# Designing a nanobody against a lactose/cellobiose transporter IIA subunit

On the helical face of PTS lactose/cellobiose transporter subunit IIA, oily side chains lay among histidines, hydroxyls, amides and carboxylates. The problem for a nanobody was to cover the nonpolar surface without leaving nearby polar groups stranded from both water and a partner.

Target sequence: MSFQIITEAGTAKSDAMEALYAAKDGNYDLAKEKMKSANETIGKASHAHFEVIQKEAQGEQLEFKVLFLHAEDQLLTTQTLILLVEELIAVHKKIDSK

Starting nanobody: QVQLQESGGGLVQAGGSLRLSCTYSGQTSSIFEMGWFRQAPGKERETVATILMLLGTAQYADAVKGRFTISRDNAKDTVYLEMNSLKPEDTAVYYCASEVRLPRGGFSVNWGQGTQVTVSS

In silico complex, binder last:
């Protein structure tokens, strides 16, 4: 589970960065496609994470707690990155329209 | 601390619709994700739908895709579950849950009291 979350967050991160690079090149159709992929992938990671922590709340013990903390950090930081990339894409669009 | 209050459960015929509401209050800026879970008699609690509070991205269990919609209204501090085309298999206690960021790192889950949904054939 933790590796799945880390991998999905990493994929979302990569897609968001590709979206930003596409926007910097003026390719806003590709940027939109990559942001859609990033949002979907981080949503899957977050959904999987929620399933795990609800089991812990029911008394199930988790293995590899250090790795799970790492997975949680990746979820939070990747969501923040996606939000900021959305704003940066909007800034590039505004610059290009002037 | 986050407090959750569910409403909207009840008895409905198969094919019918219900809308569940979950109002959240307290230290709500720490809420990372909200979700609806359900537990039928003799079964484990299972995820129904979740929504990321910042991005608005929703995910659904396969059994409810296309029939249920989770949404949020930040102005009312409320998350909804629109349930359409209800089946007897959807009969369960439905729980709202919030996933909250902790100040020292990590997450915790706050649960609502649950609301009964009964779908008759």
């Amino acid at each position: 589970m933790s590796f799945q979350i880390i991998t999905e967050a990493g994929t979302a991160k990569s897609d968001a960065m590709e979206a930003l690079y596409a926007a910097k090149d003026g390719n806003y159709d590709l940027a939109k496609e990559k942001m859609k992929s990033a949002n979907e992938t981080i949503g899957k990671a977050s959904h999987a994470h929620f399933e795990v922590i609800q089991k812990e709340a029911q008394g199930e013990q988790l293995e590899f707690k250090v790795l799970f903390l790492h997975a949680e950090d990746q979820l939070l930081t990747t969501q923040t990155l996606i939000l900021l990339v959305e704003e940066l894409i909007a800034v590039h669009k505004k610059i290009d329209s002037k | 601390q986050v407090q959750l209050q569910e409403s909207g459960g009840g008895l409905v015929q198969a094919g019918g619709s219900l809308r569940l509401s979950c109002t959240y209050s307290g230290q709500t800026s720490s809420i990372f994700e909200m979700g609806w879970f359900r537990q039928a008699p003799g079964k484990e609690r299972e995820t129904v739908a979740t929504i990321l509070m910042l991005l608005g991205t929703a995910q659904y269990a396969d059994a409810v895709k296309g029939r249920f919609t989770i949404s949020r209204d930040n102005a009312k501090d409320t998350v909804y579950l629109e349930m359409n085309s209800l089946k007897p298999e959807d009969t369960a206690v439905y729980y709202c849950a919030s996933e909250v960021r902790l100040p020292r790192g990590g997450f915790s889950v706050n649960w609502g009291q649950g609301t009964q949904v009964t779908v008759s054939s």

Every structure and effect on binding described here came from computation, not experiment. Numbering is sequential along each chain and follows no antibody scheme. All replacements were in the binder, and each design was built on and compared with the best so far, called the parent sequence.

## 1. R101L

The binder's Arg101, in CDR3, rested against the target's Leu76. Introducing R101L was predicted to keep affinity about the same, and the parent sequence stayed. Leucine touched the same residue, suggesting that this contact needed only a nonpolar stretch of side chain, which both could supply.

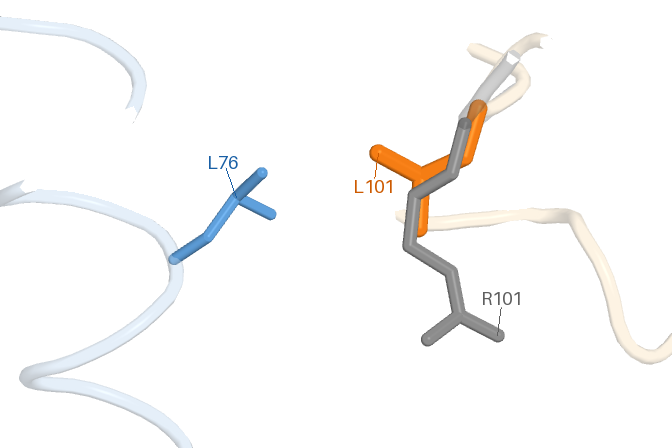
R101L beside target Leu76, with the old side chain gray, the new one orange and target residues blue. These views use one predicted model apiece and draw its polar contacts as dashes; the discussion ignores those that don't recur across predictions.

## 2. E33N

The binder was altered by E33N in CDR1, where Glu33 had hydrogen-bonded to the target's Ser46 and lain against Ser46 and Phe50. Its predicted grip tightened, and this design became the parent sequence. Asn33 kept the Phe50 contact and bonded to the backbone of Ser46. A neutral amide probably cost less to bury beside an aromatic ring than a carboxylate did.

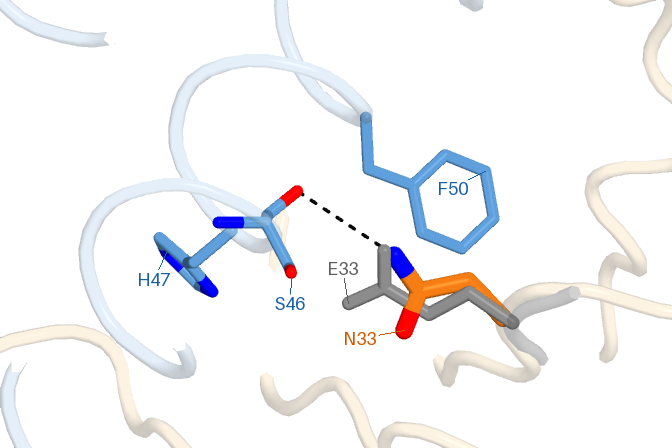
E33N with target Ser46, His47 and Phe50.

## 3. F32L, L52F and S108D

In CDR1, Phe32 covered the target's Leu75, Leu76 and Gln79. In CDR2, Leu52 met the target's Ser46 and Gln79, while Ser108 in CDR3 grazed its Ile53. Modeled together, F32L, L52F and S108D appeared to impair binding and were dropped.

Leu32 only brushed Leu76, Phe52 retained just Gln79, and Asp108 found no lasting partner. Thinner packing around the target's leucines may have been responsible, but no single replacement could be blamed.

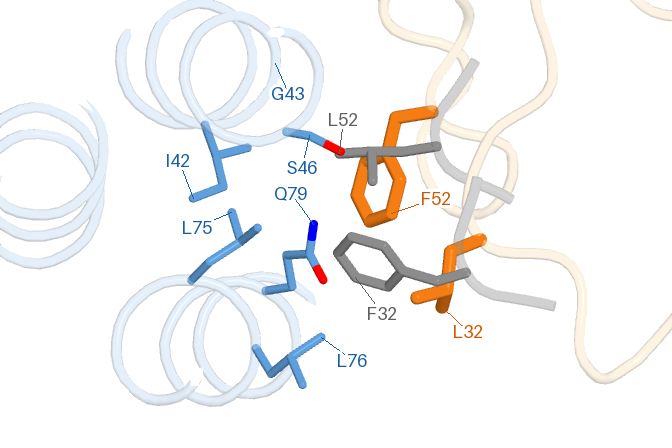
F32L and L52F with target Ser46, Leu75, Leu76 and Gln79.

## 4. G35N, L54F and T57S

Gly35 in CDR1 lay at the edge of the target's Phe50. In CDR2, Leu54 leaned on the target's Gln79 and Leu83, and Thr57 on its Gly43. Compared with the parent sequence, G35N, L54F and T57S together were predicted to reduce affinity sharply and were discarded. No reliable pose emerged. Added bulk at binder position 35 or 54 was a possible but unconfirmed cause.

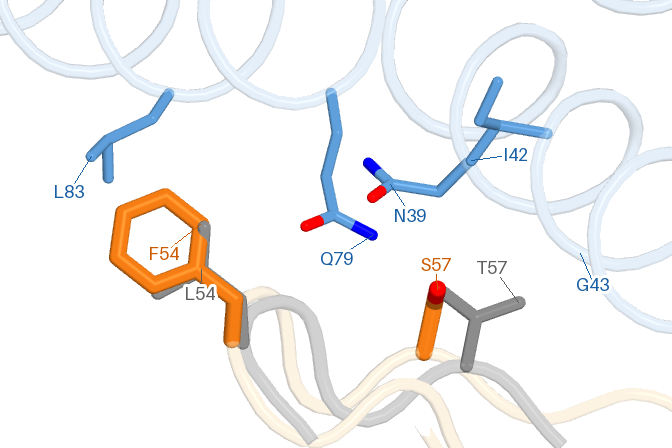
L54F and T57S with target Asn39, Gly43, Gln79 and Leu83.

## 5. T57A and S108D

The binder's Thr57 sat against the target's Gly43, and Ser108 was just within reach of its Ile53. Introducing T57A and S108D raised predicted affinity, and both were carried forward.

The new residues made only glancing contacts, Ala57 with the target's Asn39 and Gly43, and Asp108 with its Ile53 and Ala57. Elsewhere, binder Gln59 gained a hydrogen bond to the backbone of target Glu40, and binder Glu99 reached Ile53. A small change in seating may have helped, though neither replacement was tested alone.

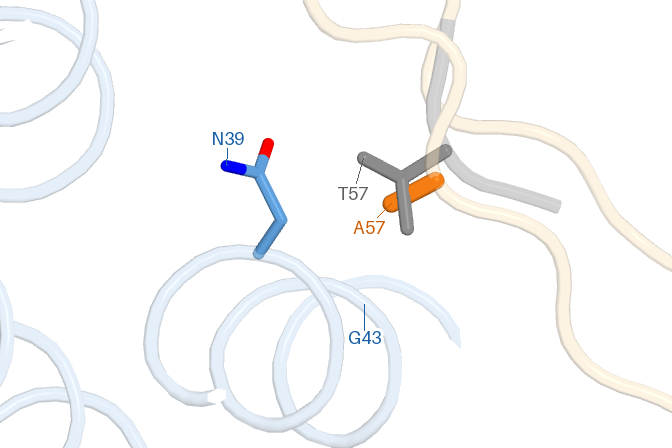
T57A with target Asn39 and Gly43.

## 6. F107R

The binder was altered by F107R in CDR3, removing a ring that touched the target's His49, Ile53, Glu72 and Leu76. Its modeled grip loosened, so the parent sequence was retained.

Arg107 formed salt bridges with the target's Glu56 and Glu72 and lay along Ile53 and Phe68. However, the binder's Glu99 now sat close to Glu72, and its Asn33 and Gln59 lost hydrogen bonds to the target backbone. Repulsion between the glutamates plausibly helped outweigh the new ion pairs.

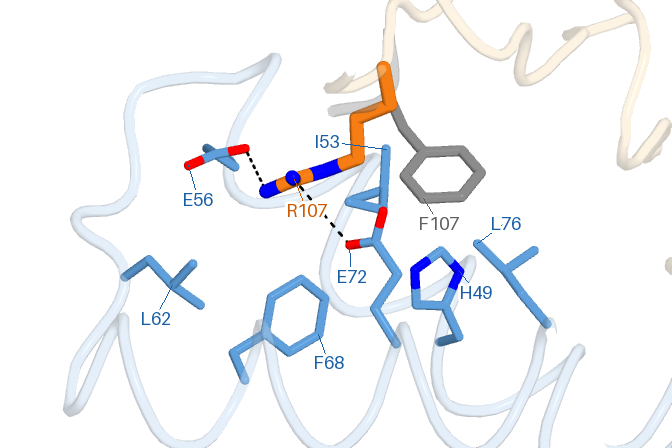
F107R with target His49, Ile53, Glu56, Phe68, Glu72 and Leu76.

## 7. L52F

The binder's Leu52 contacted the target's Ser46 and Gln79. Modeled alone, L52F appeared to weaken binding and was not kept. The ring reached no additional partners, while binder Leu55 lost target Gln79, binder Phe107 lost target Leu76, and the bond to the target's Glu40 disappeared. In this setting, the larger side chain seemed to disturb its neighbors without fitting any better.

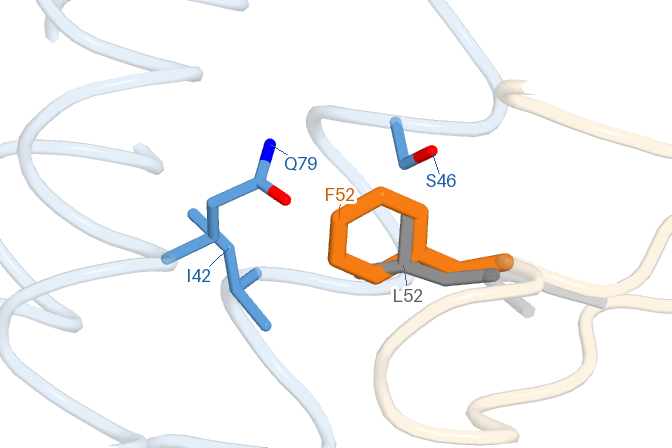
L52F with target Ile42, Ser46 and Gln79.

## 8. L52F, E99A and F107R

Leu52 touched the target's Ser46 and Gln79, and Phe107 its His49, Ile53, Glu72 and Leu76. Glu99, in CDR3, hydrogen-bonded to the target's His49 and lay against Phe50 and Ile53. The combination of L52F, E99A and F107R was predicted to enhance affinity and became the parent sequence.

Phe52 now spread across the target's Ala45, Ser46, His49, Leu75 and Gln79. Ala99 kept the nonpolar contacts, binder Asn33 took over the bond to His49, and Arg107 paired with Glu56 and Glu72. Two of these replacements had fared worse singly, so context mattered. Removing Glu99 probably relieved charge repulsion and made room around His49, although E99A was never tried alone.

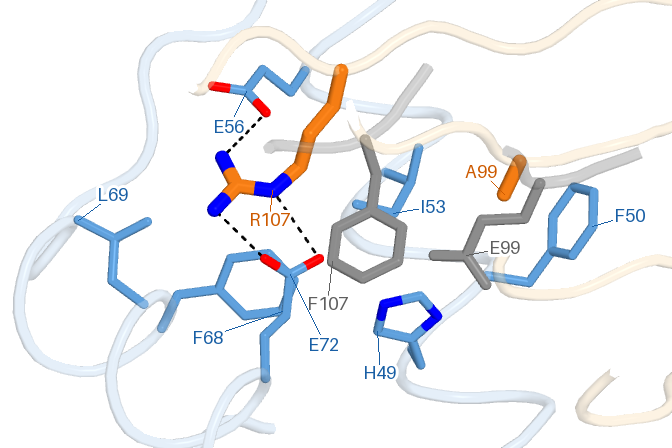
F107R and E99A with target His49, Phe50, Ile53, Glu56 and Glu72.

## 9. F32D and R107L

The binder's Phe32 rested on the target's His49, Leu75 and Leu76. Arg107 bridged the target's Glu56 and Glu72 while touching Ile53 and Phe68. Introducing F32D and R107L greatly lowered predicted affinity, and both were rejected.

The complex could not be placed with confidence. Putting a carboxylate near leucines and removing a cation from between two glutamates could each have hurt.

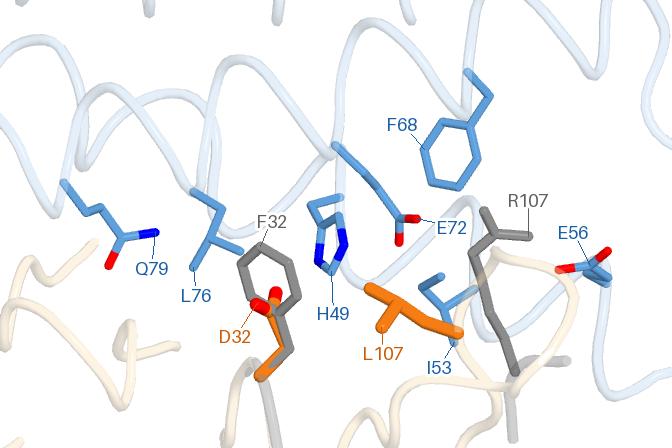
R107L and F32D overlaid on the parent pose, with target His49, Glu56, Glu72 and Leu76.

## 10. R107F

The binder was altered by R107F alone, exchanging the partner of the target's Glu56 and Glu72 for the original ring. Its predicted grip loosened severely, and arginine stayed. No dependable pose was found. Phenylalanine had been the better choice alongside binder Leu52 and Glu99, but with Phe52 and Ala99 the interface apparently relied on the salt bridges.

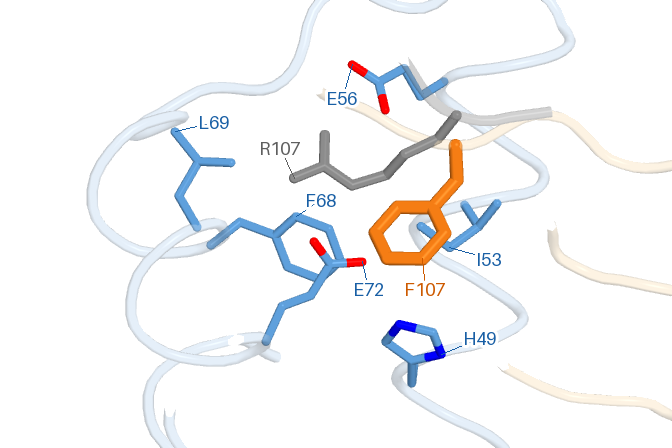
R107F overlaid on the parent pose, with target Ile53, Glu56, Phe68 and Glu72.

## 11. F32Q

The binder's Phe32 still contacted the target's His49, Leu75 and Leu76. When modeled, F32Q appeared to enhance binding, and it joined the parent sequence.

Gln32 touched only His49, and a salt bridge between binder Arg101 and target Asp73 was lost, so the contacts did not explain the gain. One possibility was that a slimmer side chain eased crowding beside the binder's Phe52, which also reached His49 and Leu75.

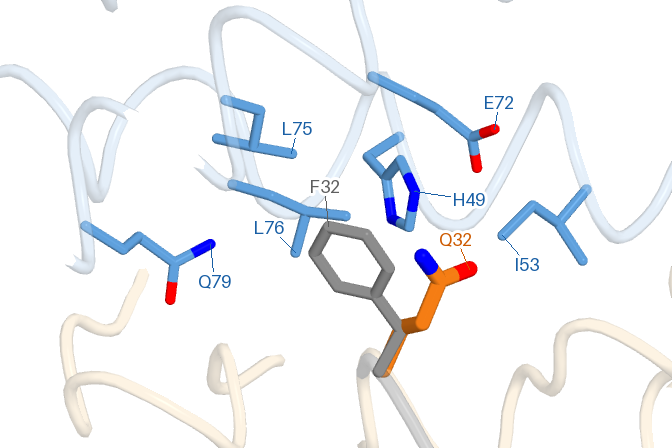
F32Q with target His49, Leu75 and Leu76.

## 12. R107F and D108S

Arg107 paired with the target's Glu56 and Glu72 and touched Ile53 and Phe68, while Asp108 skimmed the target's Ile53 and Ala57. Compared with the parent sequence, R107F with D108S was predicted to reduce affinity steeply, and neither was adopted.

Phe107 returned to the target's His49, Ile53, Glu72 and Leu76, and Ser108 had no consistent contact. The salt bridges were gone, as were the bonds from binder Asn33 to His49 and the Ser46 backbone. Given design 10, losing arginine was the likelier cause.

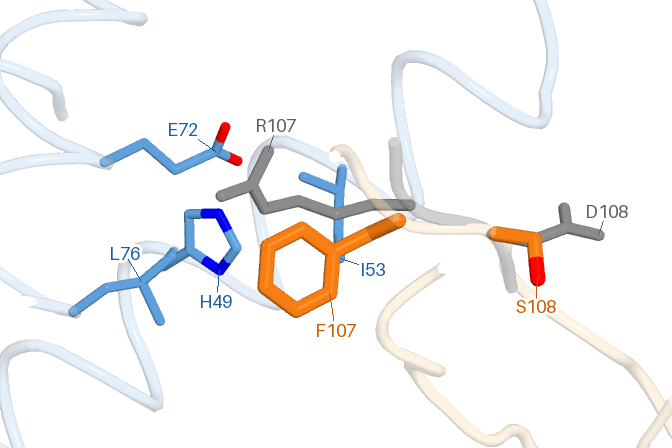
R107F and D108S with target His49, Ile53, Glu72 and Leu76, the parent binder overlaid on the new pose.

## 13. V100W

Val100, in CDR3, made only slight contact with the target's Ile53. Introducing V100W lowered predicted affinity drastically, and valine was kept. There was no trustworthy pose to explain why. The large indole may have disrupted the loop carrying the binder's Ala99 and Arg107.

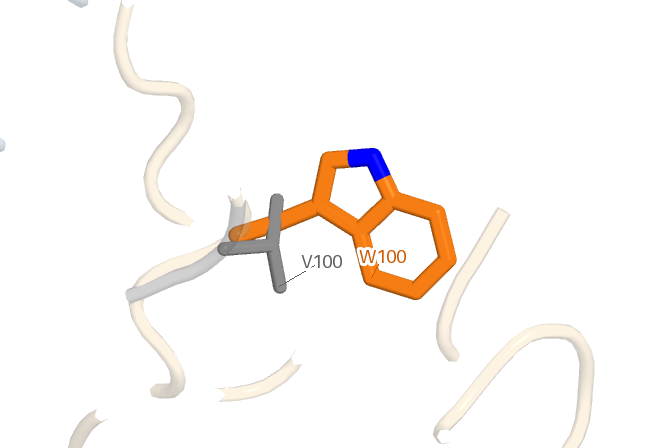
V100W overlaid on the parent pose, with no target residue near enough to draw.

## 14. N33S

The binder was altered by N33S, replacing an amide that hydrogen-bonded to the target's His49 and to both the side chain and backbone of Ser46, while touching Phe50. Its modeled grip weakened, and asparagine remained. Ser33 scarcely reached His49 and Phe50 and made none of those bonds. A hydroxyl was probably too short to link both partners.

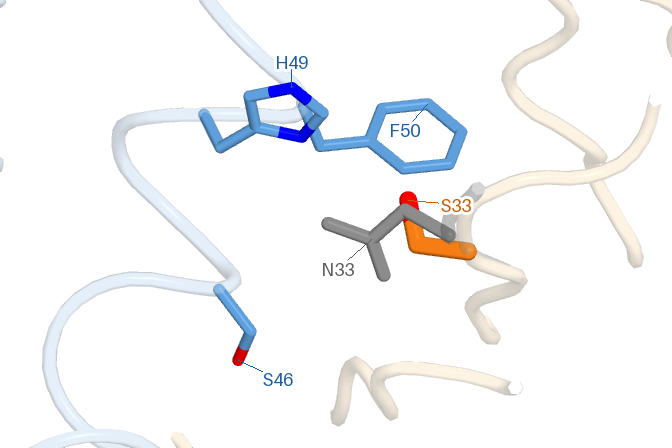
N33S with target Ser46, His49 and Phe50.

## 15. L54Y

The binder's Leu54 lay against the target's Gln79 and Leu83. When modeled, L54Y appeared to impair binding severely and was set aside.

The nanobody shifted, Tyr54 landed on the target's Leu76, and binder Asn33 lost its bonds to Ser46. An aromatic ring seemed too large here, consistent with design 4, although L54F had not been isolated there.

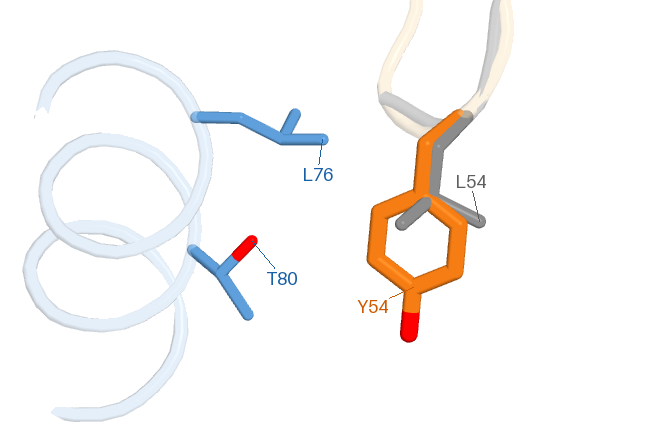
L54Y with target Leu76 and Thr80, the parent binder overlaid on the new pose.

## 16. Q32L

The binder's Gln32 touched only the target's His49. Compared with the parent sequence, Q32L was predicted to improve affinity and was carried forward.

Leu32 added contacts with the target's Glu72 and Leu76, and binder Arg101 regained its salt bridge to target Asp73. Leucine probably restored nonpolar cover without the bulk of a ring. It had made little contact in design 3, so its value likely depended on the intervening replacements.

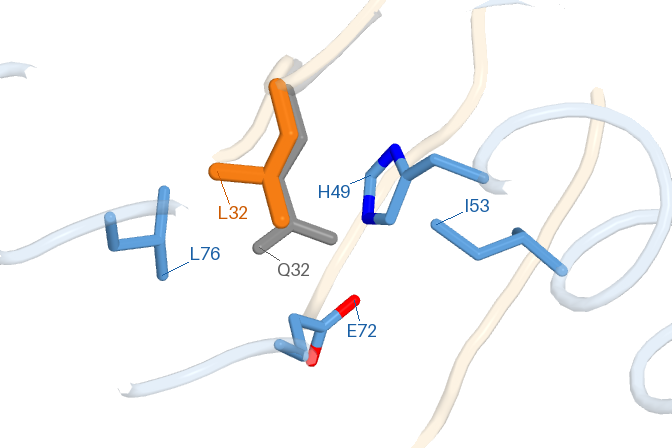
Q32L with target His49, Glu72 and Leu76.

## 17. A57K

The binder's Ala57 lightly brushed the target's Asn39, Ile42 and Gly43. Introducing A57K caused a large drop in predicted affinity, and alanine was retained. No convincing pose resulted, but a long, charged side chain may not have fitted so close to the helix.

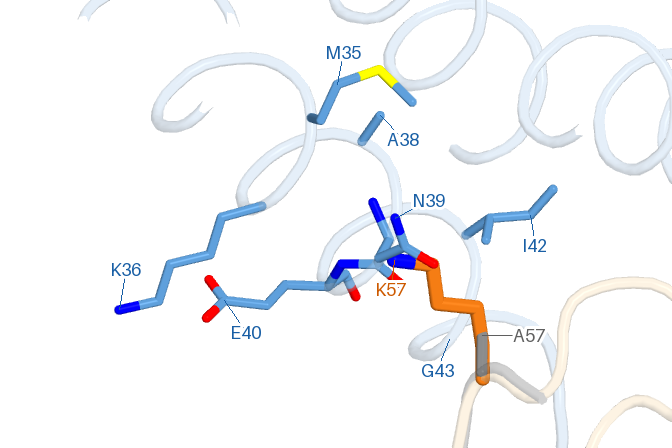
A57K overlaid on the parent pose, with target Asn39, Glu40, Ile42 and Gly43.

## The resulting nanobody

Design 16 was the best overall, with a confidently modeled interface and far better predicted binding than the starting nanobody. It carried F32L, E33N, L52F, T57A, E99A, F107R and S108D.

Final sequence: QVQLQESGGGLVQAGGSLRLSCTYSGQTSSILNMGWFRQAPGKERETVATIFMLLGAAQYADAVKGRFTISRDNAKDTVYLEMNSLKPEDTAVYYCASAVRLPRGGRDVNWGQGTQVTVSS

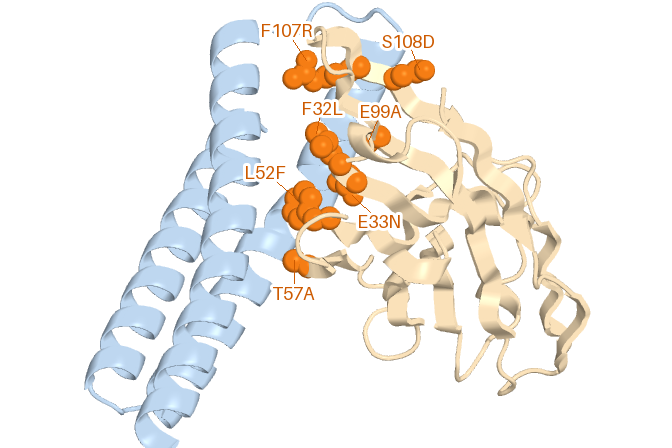
The final complex, with the target pale blue, the binder pale orange and side chains differing from the start as orange spheres.

## What the predictions favored

The predictions favored neutral hydrogen-bonding groups at the center of the site. The binder's Asn33 linked the target's Ser46 and His49, while its Thr50 and Gln59 bonded to Ser46 and His47. Nonpolar binder residues Phe37, Ala97, Ala99 and Val109 surrounded the target's Phe50.

The target's leucine-rich helix was best covered by carefully sized hydrophobic side chains: leucine at binder positions 32, 54 and 55, and phenylalanine at 52. Its acidic patch of Glu56, Glu72 and Asp73 suited binder Arg107 and Arg101, although Arg101 had been replaceable in the starting design. Phe52 and Arg107 paid off only when introduced together with Ala99.

The predictions argued against keeping glutamate at binder position 99 alongside Arg107, removing that arginine once the interface had settled around it, or shortening Asn33. They also disfavored large side chains at binder positions 54, 57 and 100, where leucine, alanine and valine served better.